# Mutations in an antibody Fv modelled against a Corynebacterium DUF4259 protein

Target, a DUF4259 domain-containing protein from Corynebacterium: MGAWDDAILTEEVNVDFLDEISELDTQDILEALEDACLLVVNQDNATEDEHLNGQAAATIAAIMFGAPYSAGQVLENYPFIRELVGEGSEALRGAAAQVLEEADVEYDLEAYLEALN

Starting Fv, numbered sequentially along each chain: VH: QVQLVESGGGVVRPGRSLRLSCAASGFTVSDYNMNWVRQAPGKGLEWVAYIYSEPDFTYYRDSVKGRFTISRDDSKNTLYLQMNSLRTEDTAVYYCAREEEFEVLEYYRRYTIAVWGLGTTVTVSS VL: DIVMTQSPLSLSVTPGEPASISCRSSQSAPPWMYLTKLDWYLQKPGHSPQLLIYLVSNRYSGVPDRFSGSGSGTEYTLKISRVEAEDVGVYYCMQSKFTPRTFGQGTKLEIK

Here is the predicted structure of the unmutated complex.
């Protein structure tokens, strides 16, 4: 079992998500991350793909707030993530924390949750 | 009492420069995302440029990128559009526009253009 | 660029009757989009534009409740339940999710 950030950010659905949002202006990327988290938090009927996008967005948010990362190739492919460090809102922090708290995964997410706290 | 008043429009030849000013009253311009939107004679609305309040990132439509610069001067509470290398297709009424923040859900905010200036006319002709 | 296509481009309405204006986006909202950035504006003759509806369906402060917005995916609609003389002008939809931000071509509303 590899690192969480590498596992979640390399899911095929999340590669598509990252490709799409990488073309947006920075403010719109921040709002896209919030939207992906909000879909999971506020929907009883979120699809598996929506859950995967929400978990990727929440993980990126945690990295933005100082969580460790090990997905070096992903961050090389998506350099916009580094530009977001320090730019997250309290709304994103809260939504991201809730997504990861509710995630039913085999990984230990404590480092990410601590960064979002 | 929120108000935006544009000035600096005029008639110029292609290749020349103009600087548009947008004087703000009733609010601090640096606290808000600000836009320039233009309207060619008899045509629809066309977004030109945007400056984010913090950080103050700038974005432009492709047809003006490299020629136009959006900026603000906090000491004068004024937004600017520096327009260089003007072309006939830049002929329009130029509006300054302020975004407002809307709380859509508790703690979740989004921004939309809500306050528009009066417009200033730029005519580029030989 | 995202093209916003309005229909009809012009309509003439008897006062008191309803009106409906549609706006179609060249690209559907992505599956991750929760808060759709689609707004509606009215430009009265000789005036600057004014905001009517933000984020698909939210009325701006001071906008009468006869105005309503709806839609999802690629299709969005502005409805006026009972048109009044003061509603004359050109209506624009705008998307601001993608740069450049883009407006529809406008729908002119006139009174019969």
């Amino acid at each position: 079992m590899g690192a969480w950030d590498d596992a979640i950010l390399t899911e095929e659905v999340n590669v598509d998500f990252l490709d799409e949002i990488s073309e947006l202006d920075t403010q719109d990327i921040l709002e896209a991350l919030e939207d992906a988290c909000l879909l999971v938090v506020n929907q009883d009927n979120a699809t598996e793909d929506e859950h995967l996008n929400g978990q990727a967005a929440a993980t990126i948010a945690a990295i933005m707030f100082g969580a460790p990362y090990s997905a070096g190739q992903v961050l090389e492919n998506y350099p916009f993530i580094r530009e977001l460090v320090g730019e997250g809102s309290e709304a994103l922090r809260g939504a991201a924390a809730q997504v990861l708290e509710e995630a039913d995964v085999e990984y230990d997410l404590e480092a990410y949750l601590e960064a979002l706290n | 009492q929120v108000q935006l008043v544009e000035s600096g429009g005029g008639v110029v030849r292609p290749g020349r420069s103009l600087r548009l000013s947008c004087a703000a009253s009733g609010f601090t311009v640096s606290d808000y995302n600000m836009n320039w939107v233009r309207q060619a004679p008899g045509k629809g609305l066309e977004w030109v440029a945007y400056i984010y309040s913090e950080p103050d990132f700038t974005y432009y439509r492709d047809s003006v990128k490299g020629r136009f610069t959006i900026s603000r001067d906090d000491s004068k509470n004024t937004l600017y559009l520096q327009m260089n290398s003007l072309r006939t297709e830049d002929t329009a009424v130029y509006y300054c526009a302020r975004e407002e923040e809307f709380e859509v859900l508790e703690y979740y905010r989004r921004y939309t253009i809500a306050v528009w200036g009066l417009g200033t006319t730029v005519t580029v002709s030989s | 660029d995202i093209v916003m296509t309005q229909s009809p481009l012009s309509l003439s309405v008897t006062p008191g009757e309803p009106a409906s204006i549609s706006c179609r986006s060249s690209q559907s909202a992505p599956p991750w989009m929760y808060l759709t950035k689609l707004d509606w504006y009215l430009q009265k003759p000789g005036h600057s534009p004014q905001l009517l509806i933000y984020l698909v369906s939210n009325r701006y402060s001071g906008v009468p409740d006869r105005f309503s917005g709806s839609g999802s995916g690629t299709e969005y609609t502005l409805k006026i339940s009972r048109v009044e003389a003061e509603d004359v002008g050109v209506y624009y939809c705008m998307q601001s999710k993608f740069t450049p931000r883009t407006f529809g071509q406008g729908t002119k509303l006139e009174i019969k």

All structures and changes in binding described here were predicted by computation, not measured.

## Trial 1: VL Y34->T

VL Y34, in CDR-L1, had no assignable contacts because the starting design could not be placed reliably on the target. Compared with that design, Y34->T produced looser predicted binding. The variant's placement was also uncertain, so no contact explained the difference, and tyrosine was kept.

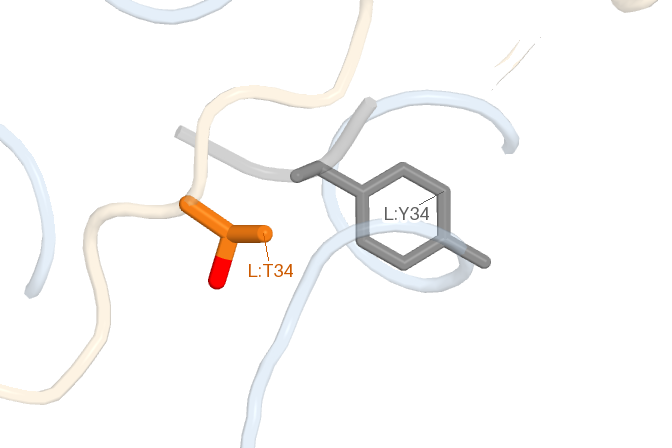
VL Y34->T, with the old binder overlaid on the new pose, the old side chain gray and the new one orange; target residues, blue in other close-ups, are too distant to appear. Each close-up shows one of several predicted models, with close polar atoms joined by dashes; the discussion ignores those that don't recur across predictions.

## Trial 2: VL K97->R

VL K97, in CDR-L3, likewise had no defined partners. K97->R was predicted to be a strongly affinity-enhancing change and was carried forward. The complex now adopted a well-defined arrangement, with R97 packed against target L24 and D28 and forming salt bridges to D28, E31 and D35. Since both side chains are positive, the gain probably came from arginine's broad guanidinium group, which can span neighbouring carboxylates.

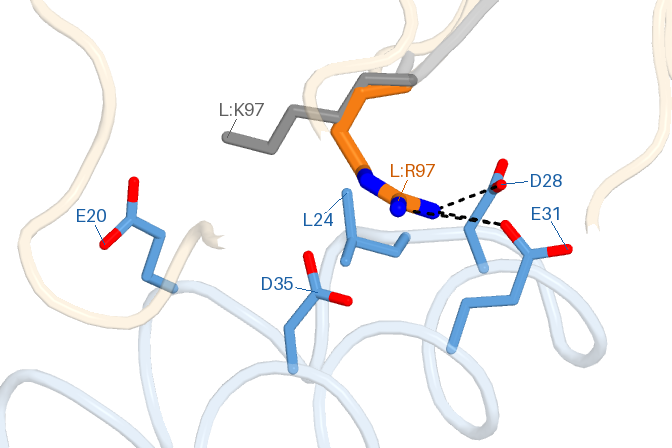
VL K97->R with target E20, L24, D28, E31 and D35.

## Trial 3: VL T99->G

VL T99, in CDR-L3, grazed target D25. With T99->G in place, the target was predicted to be engaged less well than by the best design so far. Glycine made no persistent contact, and packing was lost between VH L105 and target L38, VL W32 and target L24, and VL R97 and target D28. Added loop flexibility may have unsettled these contacts. Threonine was retained.

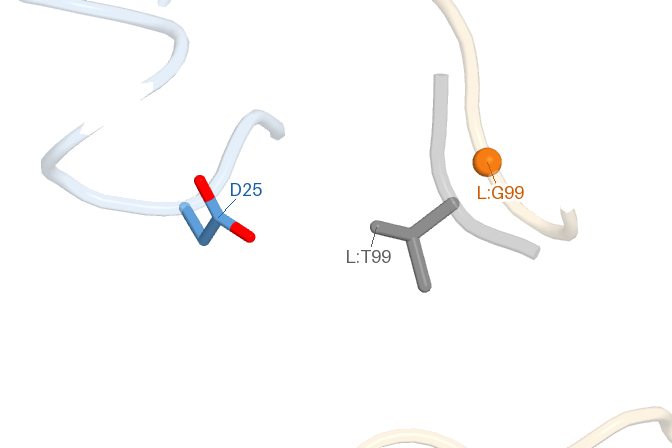
VL T99->G with target D25.

## Trial 4: VL L35->E

VL L35, in CDR-L1, hydrogen-bonded through its backbone to target D35. The L35->E mutation severely compromised predicted affinity and was dropped. No reliable binding mode remained, plausibly because the new carboxylate was repelled by target D35 and its acidic neighbours.

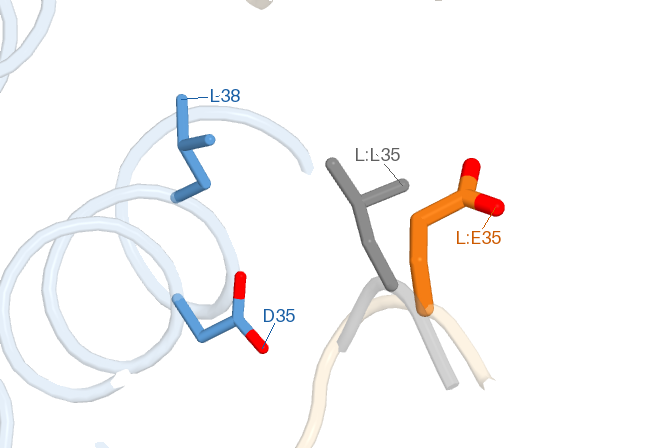
VL L35->E with target D35 and L38.

## Trial 5: VL F98->I

VL F98, in CDR-L3, rested against target L24. Compared with the best design so far, F98->I produced much looser predicted binding. Isoleucine still reached that leucine, but VH L105, VL W32 and VL R97 lost the same packing as in trial 3. The aromatic ring, which was kept, may have supported the surrounding interface better than a smaller, branched side chain.

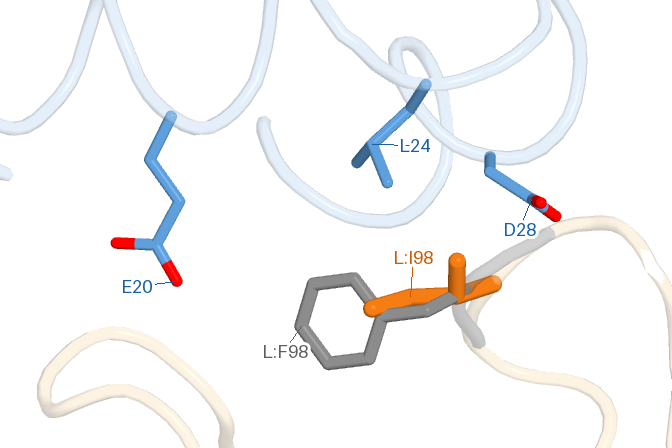
VL F98->I with target E20, L24 and D28.

## Trial 6: VL M33->H

VL M33, in CDR-L1, made only glancing contact with target D35 and L39. M33->H was computed to be a strongly affinity-reducing change and was discarded. The Fv could no longer be positioned with confidence. Methionine's sparse contacts did not explain so large an effect, although it may have helped shape the loop.

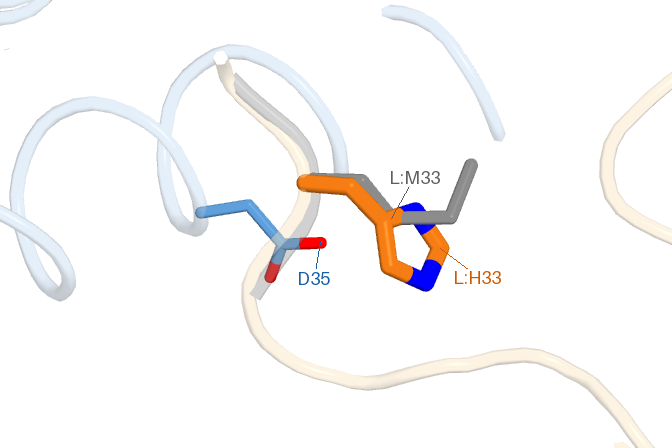
VL M33->H with target D35.

## Trial 7: VL L35->D

VL L35, whose backbone bonded to target D35, was changed to aspartate. With L35->D in place, modelled engagement was far worse than for the best design so far. As with glutamate, no dependable pose emerged, consistent with negative charge being unwelcome here at either side-chain length. Leucine stayed.

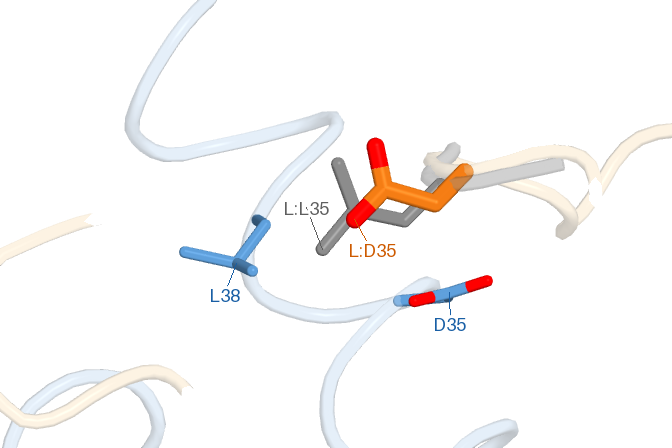
VL L35->D with target D35 and L38.

## Trial 8: VH R110->K

VH R110, in CDR-H3, formed salt bridges with target E31, E34 and D35, and also packed against E31 and hydrogen-bonded to its backbone. The R110->K mutation sharply compromised predicted affinity and was not kept. The complex lost its defined arrangement although the charge was preserved. Lysine probably could not reproduce the spread of hydrogen bonds that a guanidinium group offers, echoing the result at VL 97.

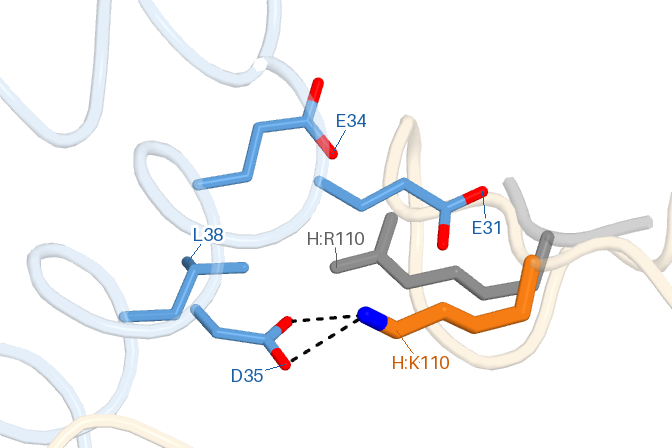
VH R110->K with target E31, E34, D35 and L38.

## Trial 9: VH Y52->R

VH Y52, in CDR-H2, lay against target Q27 and hydrogen-bonded to its backbone. Compared with the best design so far, Y52->R produced tighter predicted binding, and it was carried forward alongside VL K97->R. Arginine still packed against and hydrogen-bonded to target Q27, and added salt bridges to D25 and D28, the likely source of the gain.

Elsewhere, VH Y108 now met target E34, VL P31 met target D49, and VL Q27 hydrogen-bonded to target E20. Packing of VH F57, VL W32 and VL R97 against target T26, L24 and D28, respectively, was lost.

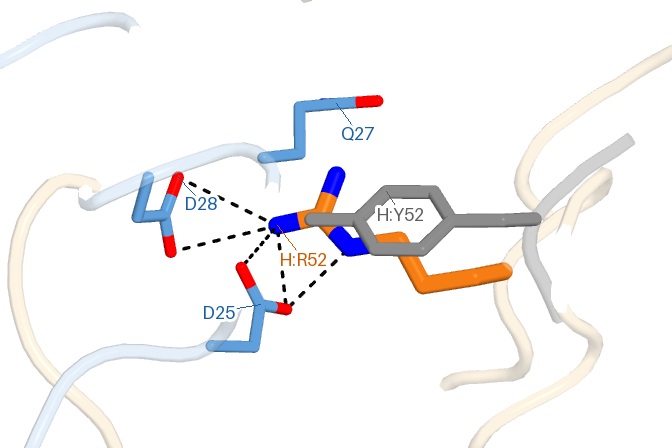
VH Y52->R with target D25, Q27 and D28.

## Trial 10: VL P31->N

VL P31, in CDR-L1, sat against target D49 and E50. P31->N was predicted to be a strongly affinity-reducing change and was rejected. Asparagine only brushed target L39, D49, E50 and N53. The salt bridge from VH R110 to target E31 disappeared, as did hydrogen bonds from VL Q27 to target E20 and from VL Y34 to target N42. Proline's rigid ring probably held the loop in a suitable shape.

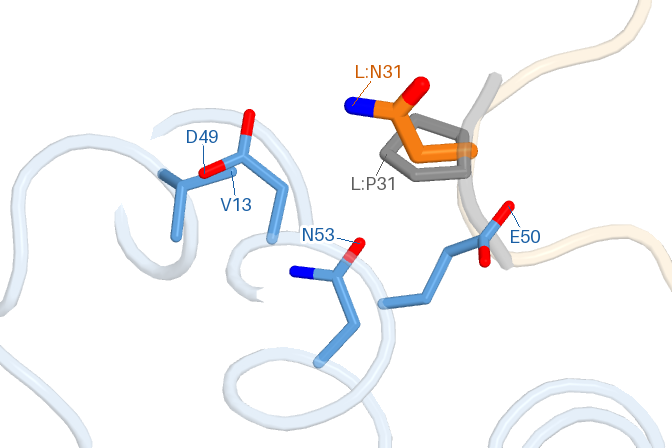
VL P31->N with target V13, D49, E50 and N53.

## Trial 11: VL F98->H

VL F98 by now packed against both E20 and L24 of the target. With F98->H in place, predicted engagement was far poorer than for the best design so far. Histidine scarcely reached target L24, while VL Q27 lost its bond to target E20 and VL P31 its packing against target D49 and E50. Together with the isoleucine result, this suggested a need for both the size and the nonpolar surface of phenylalanine, which was retained.

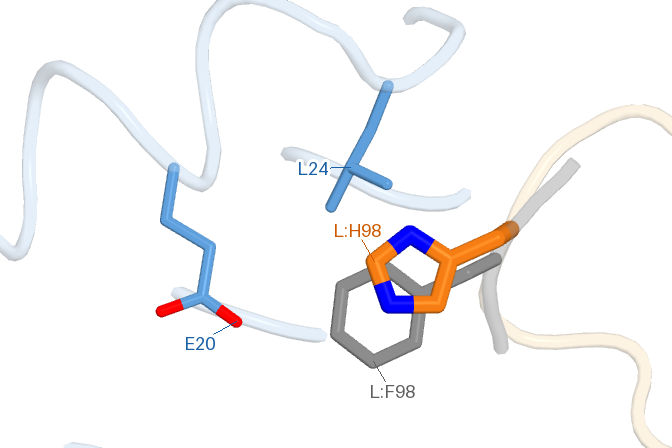
VL F98->H with target E20 and L24.

## Trial 12: VL Y34->W

VL Y34 lay across target D35, L38, L39 and N42, hydrogen-bonding to N42 and, through its backbone, to D35. The Y34->W mutation greatly compromised computed affinity and was set aside. Tryptophan kept the packing but neither hydrogen bond. VL R97 gained a salt bridge to target D35, but VH L105, VH Y108 and VL Q27 lost contacts with target L38, E34 and E20, respectively. The larger ring, lacking a hydroxyl, apparently could not match tyrosine's bonding geometry.

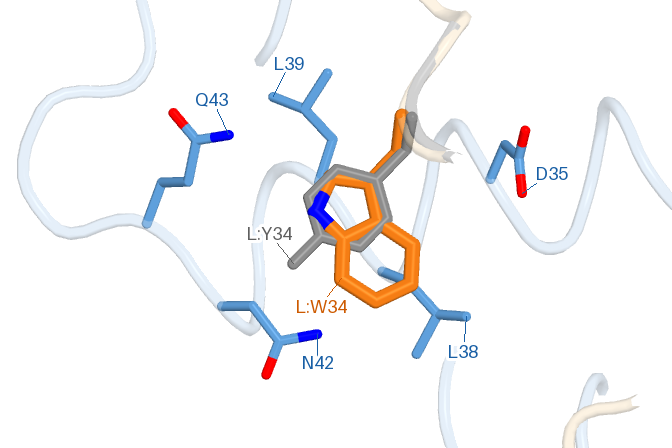
VL Y34->W with target D35, L38, L39, N42 and Q43.

## Trial 13: VL A29->K

VL A29, in CDR-L1, had no lasting contact with the target. Relative to the best design so far, A29->K produced tighter predicted binding and was carried forward. Lysine made only marginal contact with target L39 and E50, too little to explain the gain. Longer-range attraction to the acidic surface may have contributed.

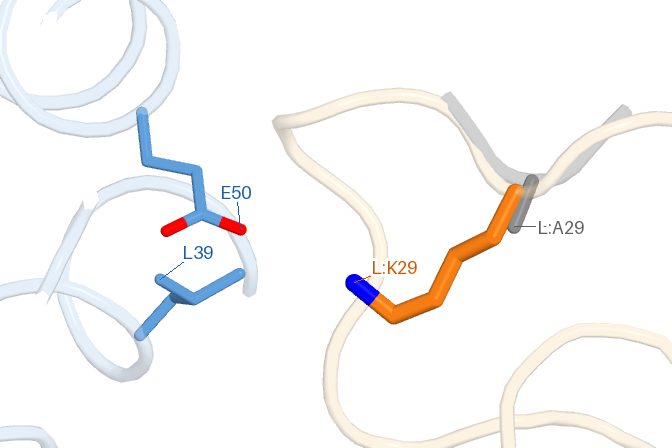
VL A29->K with target L39 and E50.

## Trial 14: VL Y34->L

VL Y34 still covered target D35, L38, L39 and N42, with its hydrogen bonds intact. Y34->L was modelled as a strongly affinity-reducing change and was not adopted. Leucine packed against target D35, L38 and L39 but lost N42 and the hydrogen bonds. VH Y108 also lost its packing against target E34 and its bond to the A91 backbone, and VH Y111 parted from target Q27. As with tryptophan, packing alone seemed insufficient.

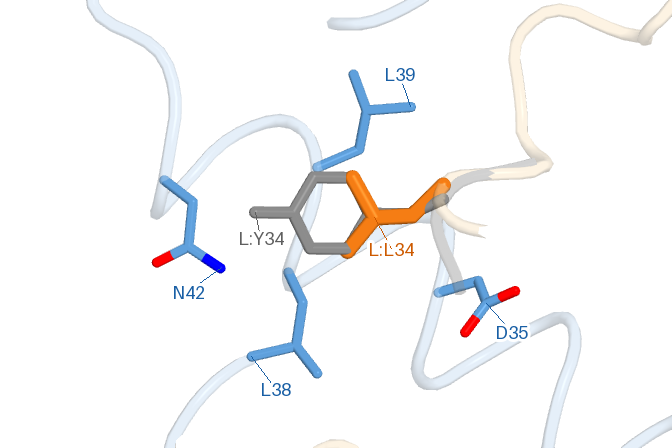
VL Y34->L with target D35, L38, L39 and N42.

## Trial 15: VL L35->N

VL L35 now packed against target L38 as well as bonding through its backbone to target D35. With L35->N in place, the target was predicted to be engaged far less well than by the best design so far. Asparagine merely skimmed target D35. VL R97 traded its salt bridge with target D28 for one with D35, and VL Q27 and W32 lost contacts with target E20. Because this neutral replacement also fared badly, loss of hydrophobic character explained the results at this position better than charge repulsion alone. Leucine was kept.

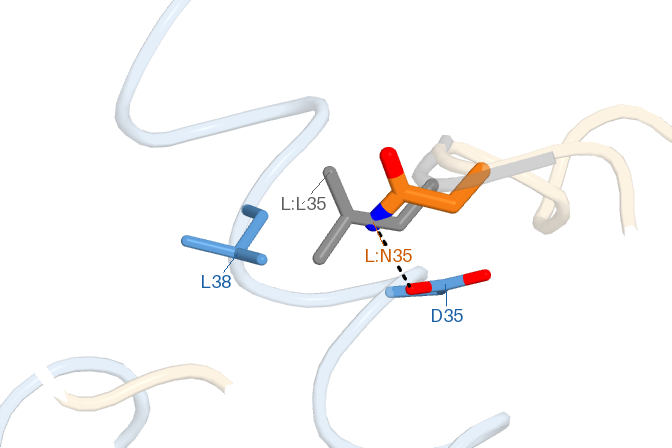
VL L35->N with target D35 and L38.

## The design combining VH Y52->R, VL A29->K and VL K97->R

The best design overall came from trial 13. It had a confidently modelled interface and was predicted to bind far better than the starting Fv.

Final sequence: VH: QVQLVESGGGVVRPGRSLRLSCAASGFTVSDYNMNWVRQAPGKGLEWVAYIRSEPDFTYYRDSVKGRFTISRDDSKNTLYLQMNSLRTEDTAVYYCAREEEFEVLEYYRRYTIAVWGLGTTVTVSS VL: DIVMTQSPLSLSVTPGEPASISCRSSQSKPPWMYLTKLDWYLQKPGHSPQLLIYLVSNRYSGVPDRFSGSGSGTEYTLKISRVEAEDVGVYYCMQSRFTPRTFGQGTKLEIK

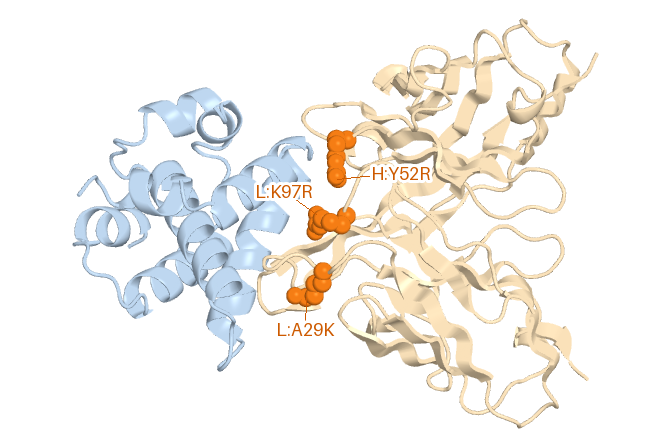
The whole final complex, with the target pale blue, the Fv pale orange and the side chains that differ from the start as orange spheres.

## What the predictions favored

The predictions favored arginine facing the target's acidic residues: VH R52 at target D25 and D28, VL R97 at target D28 and E31, and VH R110 at target E31, E34 and D35. VL K37 also paired with target D28 and E31, and a peripheral lysine helped at VL 29.

Around these charges, the favored side chains were mostly aromatic or nonpolar. VL Y34 combined packing with a hydrogen bond to target N42, VL L35 met target L38, and VL F98 covered target E20 and L24. VL W32, never varied, lay among target F17, E20, I21, A32, A36 and N53, while the untested VH Y50, Y59, Y108 and Y111 extended the interface.

The changes to avoid, according to the models, were lysine in place of arginine at VL 97 or VH 110, acidic or polar residues at VL 35, and even fairly similar substitutes for VL Y34 or F98. VL P31, M33 and T99 were also preferred over the replacements tried, possibly because they maintained loop shape.